# HPr Family Phosphocarrier Protein: Reading a Binder Change by Change

Target, an HPr family phosphocarrier protein from Pseudodesulfovibrio sp.: MTENTQTTDSEQDFSSVRIIIRGEHGLHARPAGKLAQKAQSFSSDIYLLAGENRADAKSILDVLTLAAGPGEIVEIQAKGDDADQALDALKRLFESNLEE

Starting binder, a minibinder of 77 residues: SRRKKRLFYALQQFLAEFKDDPLLYEQFREDLIKKGVKSIKKELKRHKKKFKGPEFRRLYREFMRFLDEIEEELEGN

Backbone model:
């Protein structure tokens, strides 16, 4: 297990975290816009996964059509130089109920 | 079926919230252009027959009008 370090351009390029949607109305238009705008501030590629649906986190349409509701688990994946910062920022945004 | 309900719910949220926020409106408009307005219209028409009623019909008309306006603007450039 000497090669369990990350930061490769291969199969393990994505860092990820999982969060639970807490807002009463889920990822509706206003929080979807905030999420996409925050994601756009990072250079990394960022994706959201909910069930079998996948969304580009930088696209407000993708995020909105993901339609993740309260209690659903969303996986945030990021690949790039600032991936860890991106995951941290988006995780905090989700945990703040997308108010920040 | 569940995926299709999510799509129409998302469109309902868009029309309810984006009209009053010019920044979100422009952000959404730019995203639609990038993804292809014709492709989005085709997908929306594919789902039209599954959801009938005055609320869906109003939502469908408003969103299609929005997409038509984007297409007209692109053709006018």
């Amino acid at each position: 297990m000497t090669e369990n370090t990350q930061t490769t351009d291969s199969e393990q390029d994505f860092s990820s975290v999982r969060i639970i949607i807490r807002g009463e109305h889920g990822l509706h238009a206003r929080p979807a816009g905030k999420l996409a705008q925050k994601a756009q501030s990072f250079s990394s590629d960022i994706y959201l996964l909910a069930g079998e649906n996948r969304a580009d986190a930088k696209s407000i349409l993708d995020v909105l059509t993901l339609a993740a509701g309260p209690g659903e688990i969303v996986e945030i994946q990021a690949k790039g130089d600032d991936a860890d910062q991106a995951l941290d920022a988006l995780k905090r945004l989700f945990e703040s109920n997308l108010e920040e | 079926s569940r995926r299709k309900k999510r799509l129409f719910y998302a469109l309902q949220q868009f029309l309810a919230e984006f009209k009053d926020d010019p920044l979100l409106y422009e952000q959404f408009r730019e995203d639609l252009i990038k993804k292809g307005v014709k492709s989005i219209k085709k997908e929306l028409k594919r789902h039209k027959k599954k959801f009938k009623g005055p609320e869906f019909r109003r939502l469908y008309r408003e969103f299609m009008r929005f997409l038509d306006e984007i297409e007209e603007e692109l053709e006018g450039n």

Every structure and every binding outcome described here is computed; none has been measured.

## Round 1: R6->V / D31->K / L32->T

What does the binder's R6 do on its first helix? It rests against the target's A67 and forms a salt bridge with E72. On the second helix, D31 hydrogen-bonds to S59 and to the backbone of L61, while L32 only grazes L61. What happens when all three change?

The trio ranks worse, so the start remains the running best. The model cannot place the new side chains reliably. Valine has no charge to offer E72, and lysine reverses the charge of D31; either could contribute to the predicted loss.

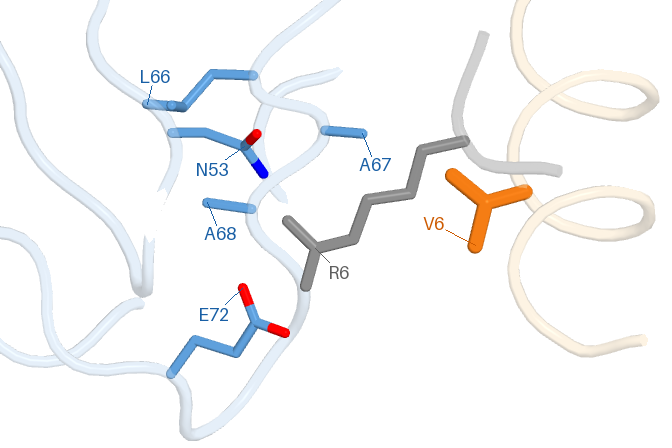
R6->V laid onto the earlier design's pose, with the old side chain in gray, the new one in orange and the target's N53, L66, A67, A68 and E72 in blue. In every panel, a dashed line is a polar contact in that particular model; the discussion ignores those that don't recur across predictions.

## Round 2: F18->W / D31->N

Can a larger aromatic ring replace the binder's F18, which sits against the target's A29, I60 and L64? And can D31, bonded to S59 and the backbone of L61, give up its charge while keeping nearly the same size?

The pair is predicted to destabilize the complex, and neither change is kept. No dependable new contacts can be read. Asparagine is neutral, so the lost charge at 31 may matter, but the tryptophan could be equally responsible.

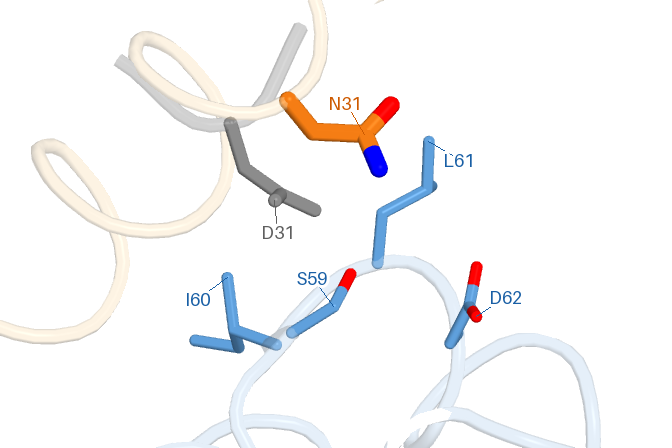
D31->N laid onto the earlier design's pose, near the target's S59, I60, L61 and D62.

## Round 3: R6->L / F28->H

R6 still touches A67 and pairs with E72. F28, on the binder's second helix, lies against the target's I60 and L61. Does leucine suit the first site, and histidine the second?

This version ranks worse and is dropped. The predicted placement is too uncertain to show what replaces the old contacts. One plausible reason is polarity: leucine cannot pair with E72, and histidine is a more polar ring to set against I60 and L61.

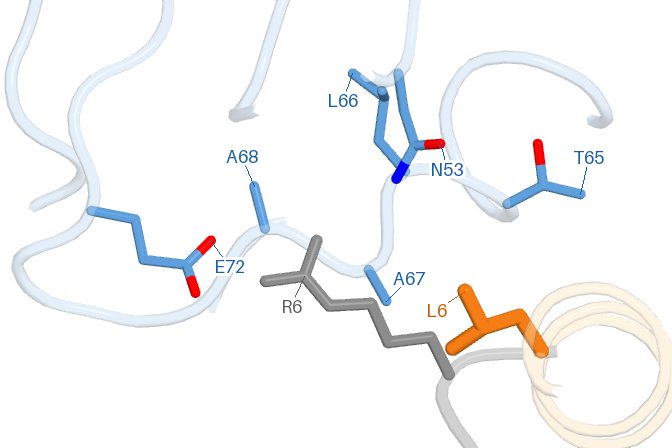
R6->L with the target's N53, T65, L66, A67, A68 and E72.

## Round 4: E17->V / L24->V / K35->Y

Three binder positions change here. E17 hydrogen-bonds to the target's H28 and to the backbone of R30, and rests on A29. L24 has slight contact with A29, R30, G33 and I60. K35 lies over L61 and forms a salt bridge with D62. Which matters more, the charges or the greasy surface?

The combination is expected to reduce affinity, and the running best is unchanged. Its new contacts are unresolved. Valine and tyrosine both remove charge, so losing the K35 to D62 pairing is a possible cause, though the round cannot separate the three.

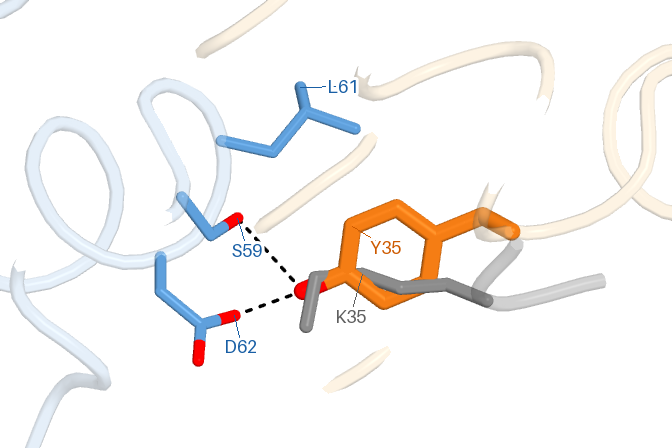
K35->Y beside the target's S59, L61 and D62.

## Round 5: A10->F / L24->V

The binder's A10 is a small residue just within reach of the target's L64 and T65. L24 again makes light contact with A29, R30, G33 and I60. Is there room for a large ring at 10 and a trimmed side chain at 24?

The predictions say this pair is damaging, and both changes are set aside. The model settles on no reliable position for either residue. Phenylalanine is much bulkier than alanine, so crowding is a reasonable guess, but not an isolated effect.

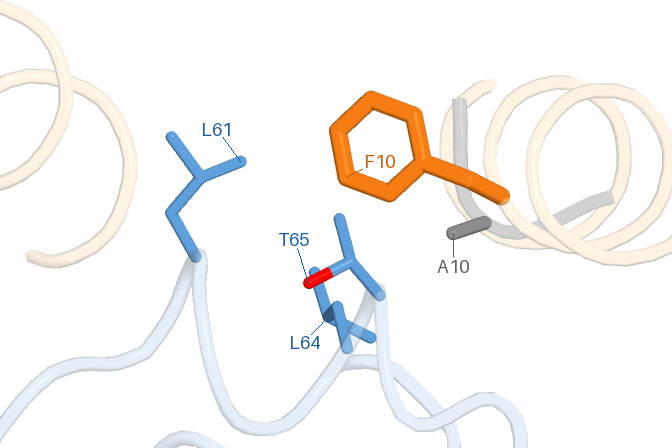
A10->F near the target's L61, L64 and T65.

## Round 6: L7->I / F14->L

Both changes lie on the binder's first helix. L7 lightly meets the target's T65, and F14 lightly meets A29 and L64. Does reshaping one greasy side chain and shrinking another help or hurt?

The pair is predicted to stabilize the complex, and both changes carry forward. I7 now sits against T65 and A67, and L14 against A29 and L64. R3 gains a hydrogen bond to the backbone of T65, and D31 one to that of I60, while E17 loses its bond to the backbone of R30. The smaller side chain at 14 may fit more closely, but the two changes share the credit.

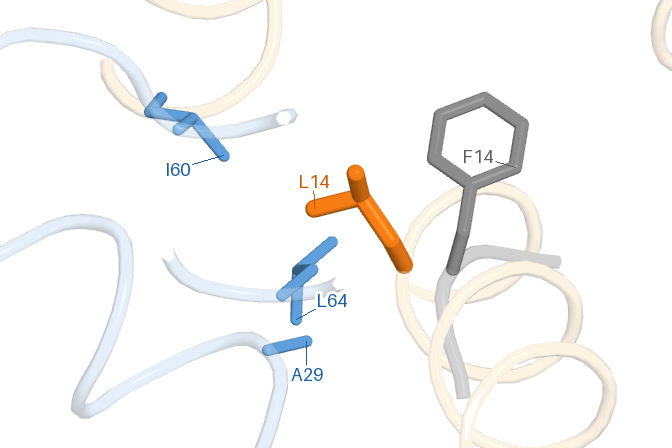
F14->L with the target's A29, I60 and L64.

## Round 7: K35->Y / I40->L / E43->H

K35 touches the target's L61 and pairs with D62. I40 and E43, on the binder's third helix, have no steady contact with the target. Can tyrosine do lysine's work when two distant positions change as well?

The set ranks far worse, and the running best keeps its original residues here. No trustworthy contacts emerge for the replacements. Tyrosine lacks the positive charge that faces D62, which may explain part of the large predicted loss.

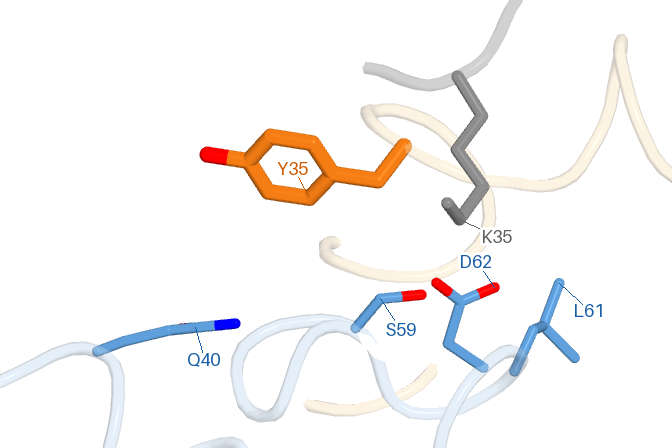
K35->Y with the target's Q40, S59, L61 and D62.

## Round 8: I7->V / L24->Y

I7, now in the running best, rests on the target's T65 and A67. L24 lightly touches G33 and I60. What if the first becomes slightly smaller and the second much larger and more polar?

A large predicted loss follows, and neither change stays. The new side chains have no dependable placement. Tyrosine's extra bulk may be hard to fit near G33 and I60, although the valine at 7 cannot be cleared.

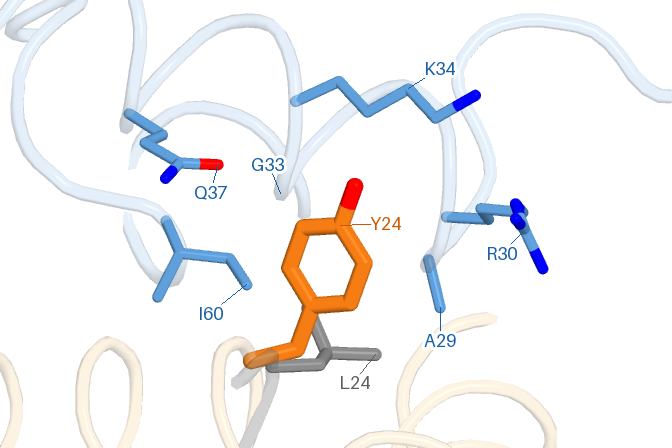
L24->Y near the target's A29, R30, G33, K34, Q37 and I60.

## Round 9: L23->M / D31->E

L23 skims the target's Q37. D31 hydrogen-bonds to S59 and to the backbones of I60 and L61. If glutamate keeps the negative charge but adds length, does the site accept it?

The pair ranks worse and is not adopted. Yet E31 keeps all those hydrogen bonds and even rests against I60 and L61, while M23 still skims Q37. The contacts listed do not explain the loss.

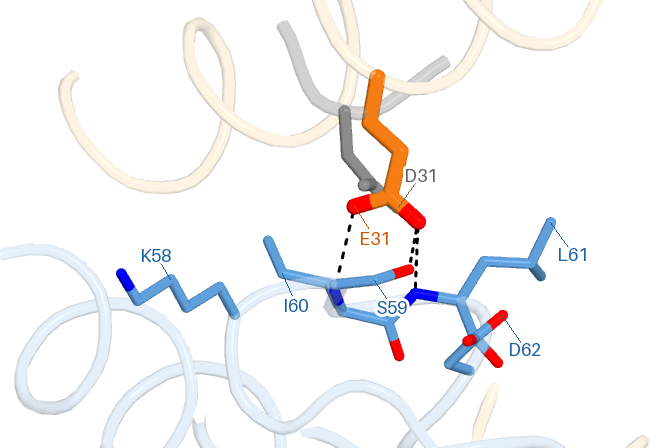
D31->E with the target's K58, S59, I60, L61 and D62.

## Round 10: I7->L / L14->F / K35->R

Here leucine returns at 7 and phenylalanine at 14, in place of residues that touch T65 and A67, and A29 and L64. K35, which pairs with the target's D62, becomes arginine. Is the positive charge enough to hold this together?

The answer is a large predicted loss, and I7, L14 and K35 all remain. The altered contacts cannot be read with confidence. Since arginine keeps the charge, charge alone does not account for the result; the bulk restored at 14 is one possible contributor.

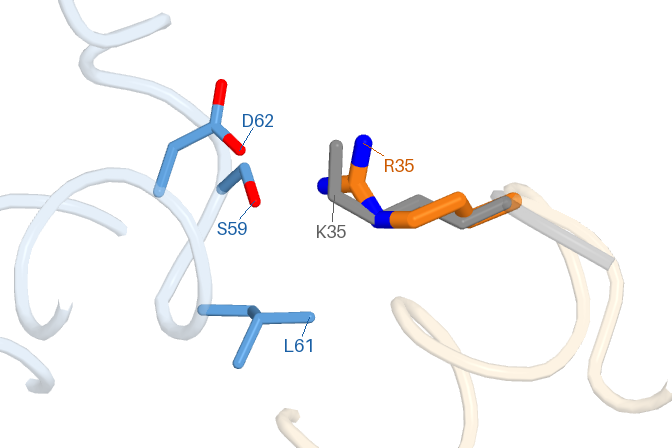
K35->R laid onto the earlier design's pose, with the target's S59, L61 and D62.

## Round 11: E17->D / D31->Q

E17 now has only slight contact with the target's A29 and R30. D31 bonds to S59 and the backbones of I60 and L61. Does a shorter acid work at 17, and a longer, neutral side chain at 31?

Together they are predicted to be strongly damaging, so the running best stands. The model offers no firm position for either. Glutamine can still hydrogen-bond but lacks aspartate's charge, a likely but unproven weakness.

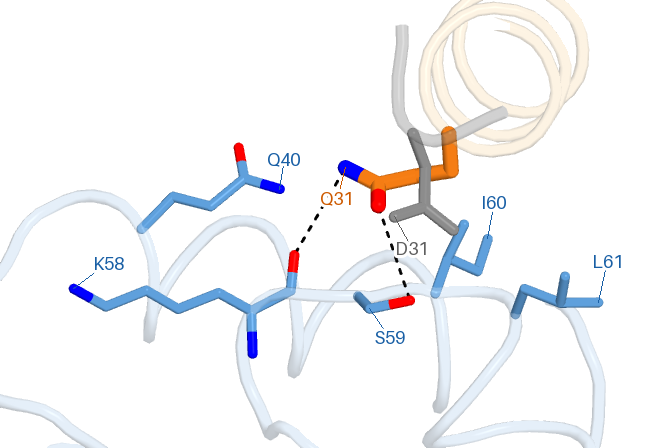
D31->Q with the target's Q40, K58, S59, I60 and L61.

## Round 12: R6->Y / L24->S

R6 touches the target's A67, hydrogen-bonds to its backbone and pairs with E72. L24 lightly meets G33 and I60. Could tyrosine, polar but uncharged, stand in for arginine while serine replaces leucine?

This pair ranks far worse and goes no further. What the new residues touch remains unclear. Tyrosine cannot form the salt bridge with E72, and serine offers little greasy surface, so both may weaken the predicted fit.

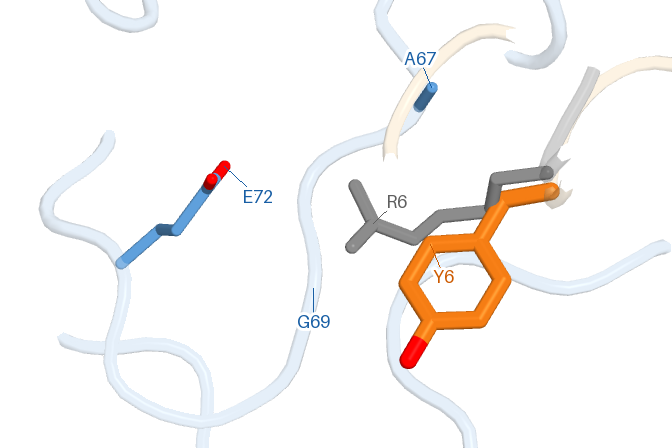
R6->Y with the target's A67, G69 and E72.

## Round 13: L24->V / E43->H

Valine appears again at 24, where leucine lightly touches G33 and I60. It comes with histidine at 43, a position away from the target. Does this pairing behave like the earlier combinations?

It ranks far better, and both changes join the running best. V24 sits against A29, H43 still touches nothing on the target, and the whole pose shifts. R6 trades its E72 salt bridge and A67 backbone bond for hydrogen bonds to N53 and the backbone of T65; L11 reaches L61, while R3 loses its bond to T65. Valine's smaller size may suit this site, but the gain belongs to the pair.

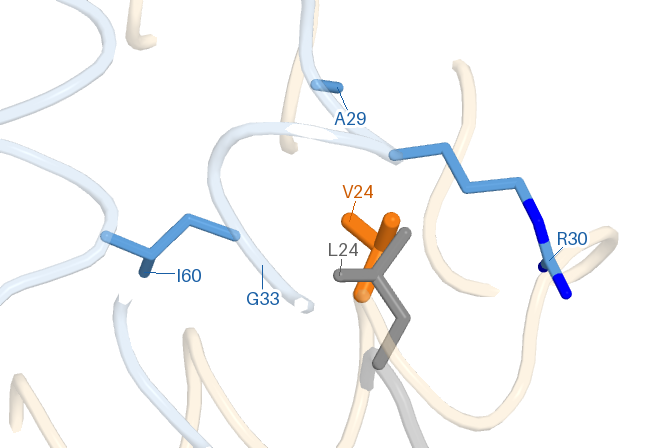
L24->V with the target's A29, R30, G33 and I60.

## Round 14: E17->V / E30->H / H47->K

E17 barely reaches the target's A29, while E30 and H47 have no steady contact. What can changing three such lightly engaged positions do?

The trio is expected to enhance affinity, and all three changes are kept. V17 still only brushes A29, K47 remains clear of the target, and H30 now lies against Q40. R6 also meets T65, D21 and V24 meet R30, and Q13 loses its closer contact with A29. The new contact at Q40 may help, though no single change earns the credit.

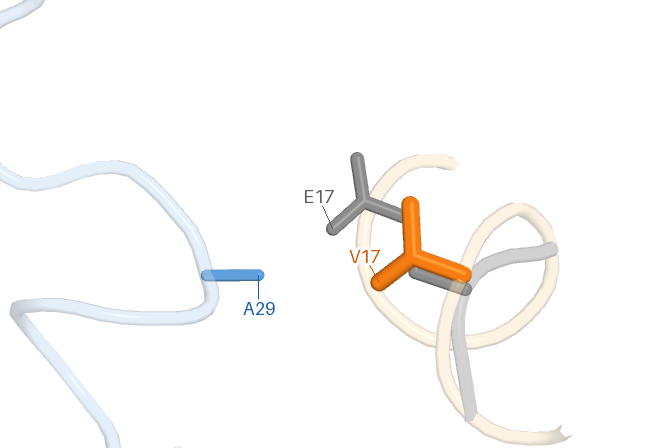
E17->V near the target's A29.

## Round 15: V17->F / F28->E

V17 touches A29 lightly, and F28 has slight contact with the target's I60. Would a large ring at 17 and an acid at 28 improve matters?

The predicted loss is large, and V17 and F28 stay. Neither replacement has a settled pose. Placing a charged glutamate near greasy I60 is a plausible problem, but the added bulk at 17 may also contribute.

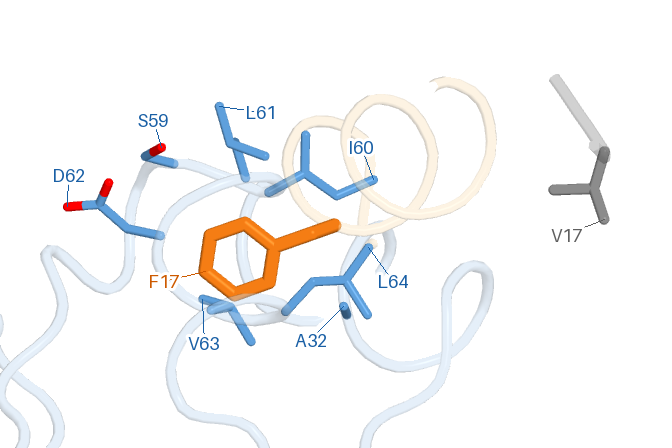
V17->F laid onto the earlier design's pose, with the target's A32, S59, I60, L61, D62, V63 and L64.

## Round 16: Q13->S / V37->A

Q13 makes light contact with the target's H28, A29 and L64; V37 is away from the interface. Can a small polar residue at 13 do better?

The pair ranks far worse and is discarded, even though S13 gains a hydrogen bond to the backbone of A29. R3 reaches N53 and F28 reaches L61, but R6 loses its contacts with N53 and T65. Losing those R6 contacts may outweigh the gains.

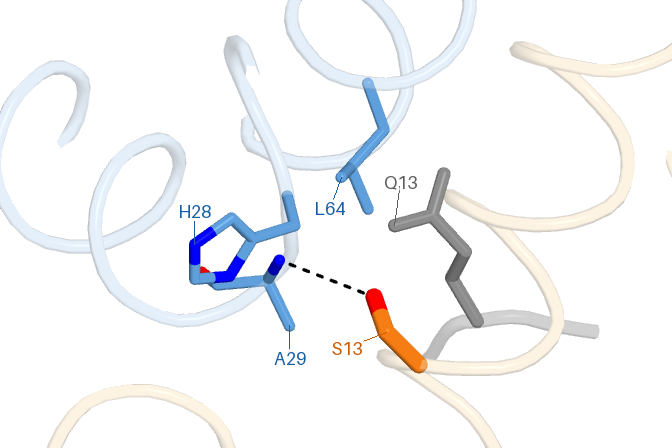
Q13->S with the target's H28, A29 and L64.

## Round 17: K50->L / G53->S

Neither K50, on the third helix, nor G53, in a loop, touches the target. Are such positions free to change?

Not in this combination: it is predicted to be heavily destabilizing, and the running best is retained. Both new residues remain out of contact, yet R6 loses N53, I7 loses T65 and L11 loses L61. The contacts do not show how distant changes cause this.

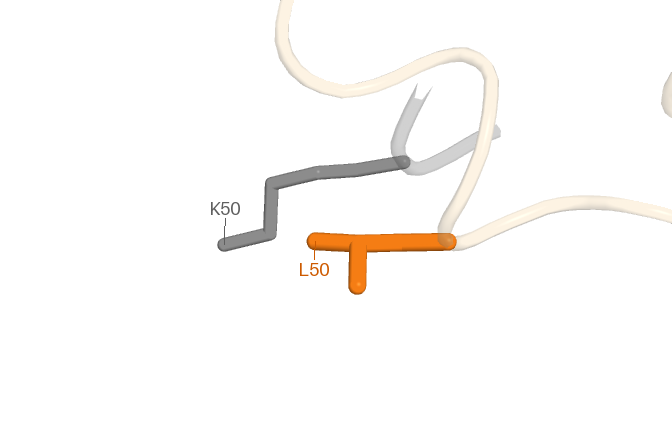
K50->L, with no target residue close enough to be drawn.

## Round 18: K4->A / K35->Y

K4 has no steady target contact, while K35 holds its salt bridge with D62. Does tyrosine fare differently at 35 in this improved background?

It again belongs to a far worse-ranked combination, and both lysines stay. Y35 merely brushes S59, and the salt bridge is gone. F28 gains L61 and D31 gains the backbone of I60, but L11 loses L61. Tyrosine's missing charge is the simplest partial explanation.

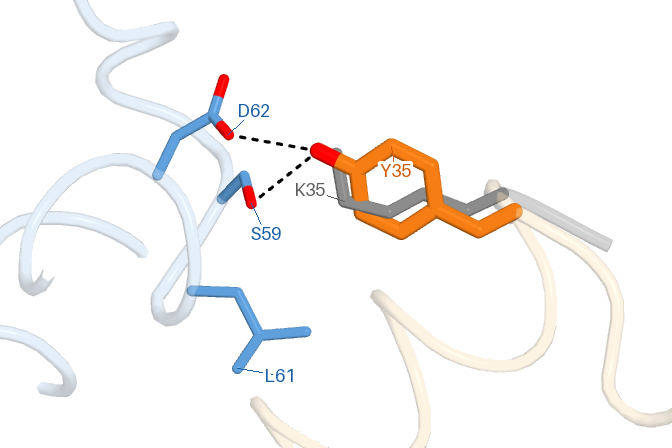
K35->Y with the target's S59, L61 and D62.

## Round 19: Q13->S / L67->V

Serine returns at 13, where glutamine lightly touches H28, A29 and L64. Its new partner is valine at L67, on the fourth helix and away from the target. Does the different partner change the outcome?

The result is another large predicted loss, with neither change carried forward. S13 again bonds to the backbone of A29, and F28 meets L61. R6 turns to G69 and E72, giving up N53 and T65. That repeated loss may matter more than serine's new bond.

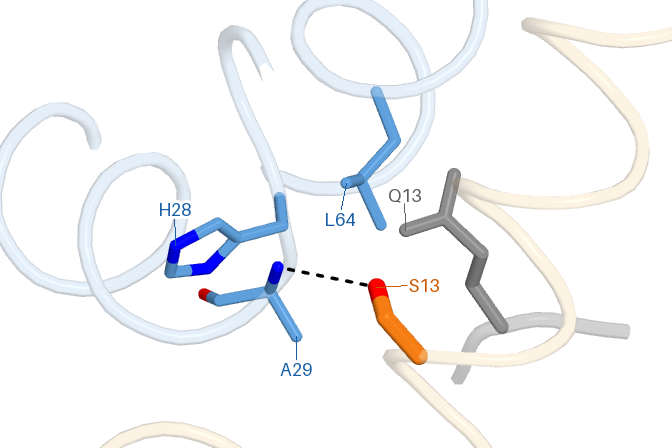
Q13->S with the target's H28, A29 and L64.

## The design that stands

The overall best is the round 14 design, carrying L7->I / F14->L / L24->V / E43->H / E17->V / E30->H / H47->K. It ranks far better than the start.

Final binder: SRRKKRIFYALQQLLAVFKDDPLVYEQFRHDLIKKGVKSIKKHLKRKKKKFKGPEFRRLYREFMRFLDEIEEELEGN

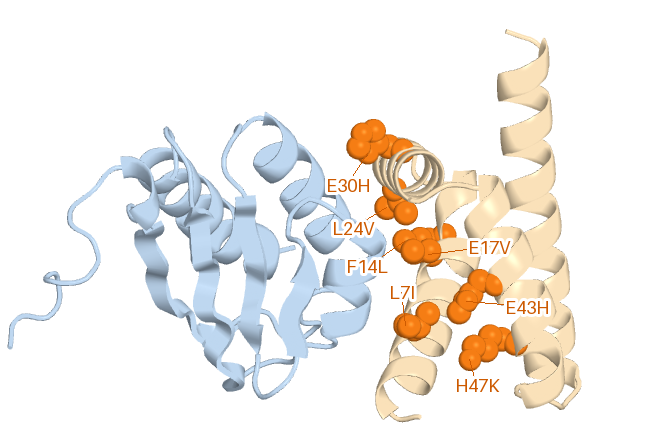
The whole final complex, with the target in pale blue, the binder in pale orange and the side chains that differ from the start as orange spheres.

## What this target wants from a binder

Where should a designer begin? At the target's N53, T65 and A67, the predictions favor a long, positively charged arginine at binder position 6; valine, leucine and tyrosine all appear in losing combinations. Beside it, they favor isoleucine at 7 and leucine at 14, against T65 and the I60, L61 and L64 surface.

Around S59, L61 and D62, they favor aspartate at 31 and lysine at 35. Neutral replacements rank worse, but so do combinations with glutamate at 31 or arginine at 35, so matching the charge is not a guarantee. Phenylalanine at 28 is favored over histidine or glutamate near I60 and L61.

Near A29 and R30, compact valine at 24 is favored in the final background, despite losing in two earlier combinations. Valine at 17 also has a mixed record. At Q40, histidine at 30 looks promising.

What should be avoided? The predictions advise against removing charge at 6 or 35, adding bulk at 10, 17 or 24, and assuming that positions away from the target are harmless. Because every round combines changes, these remain leads to test one at a time.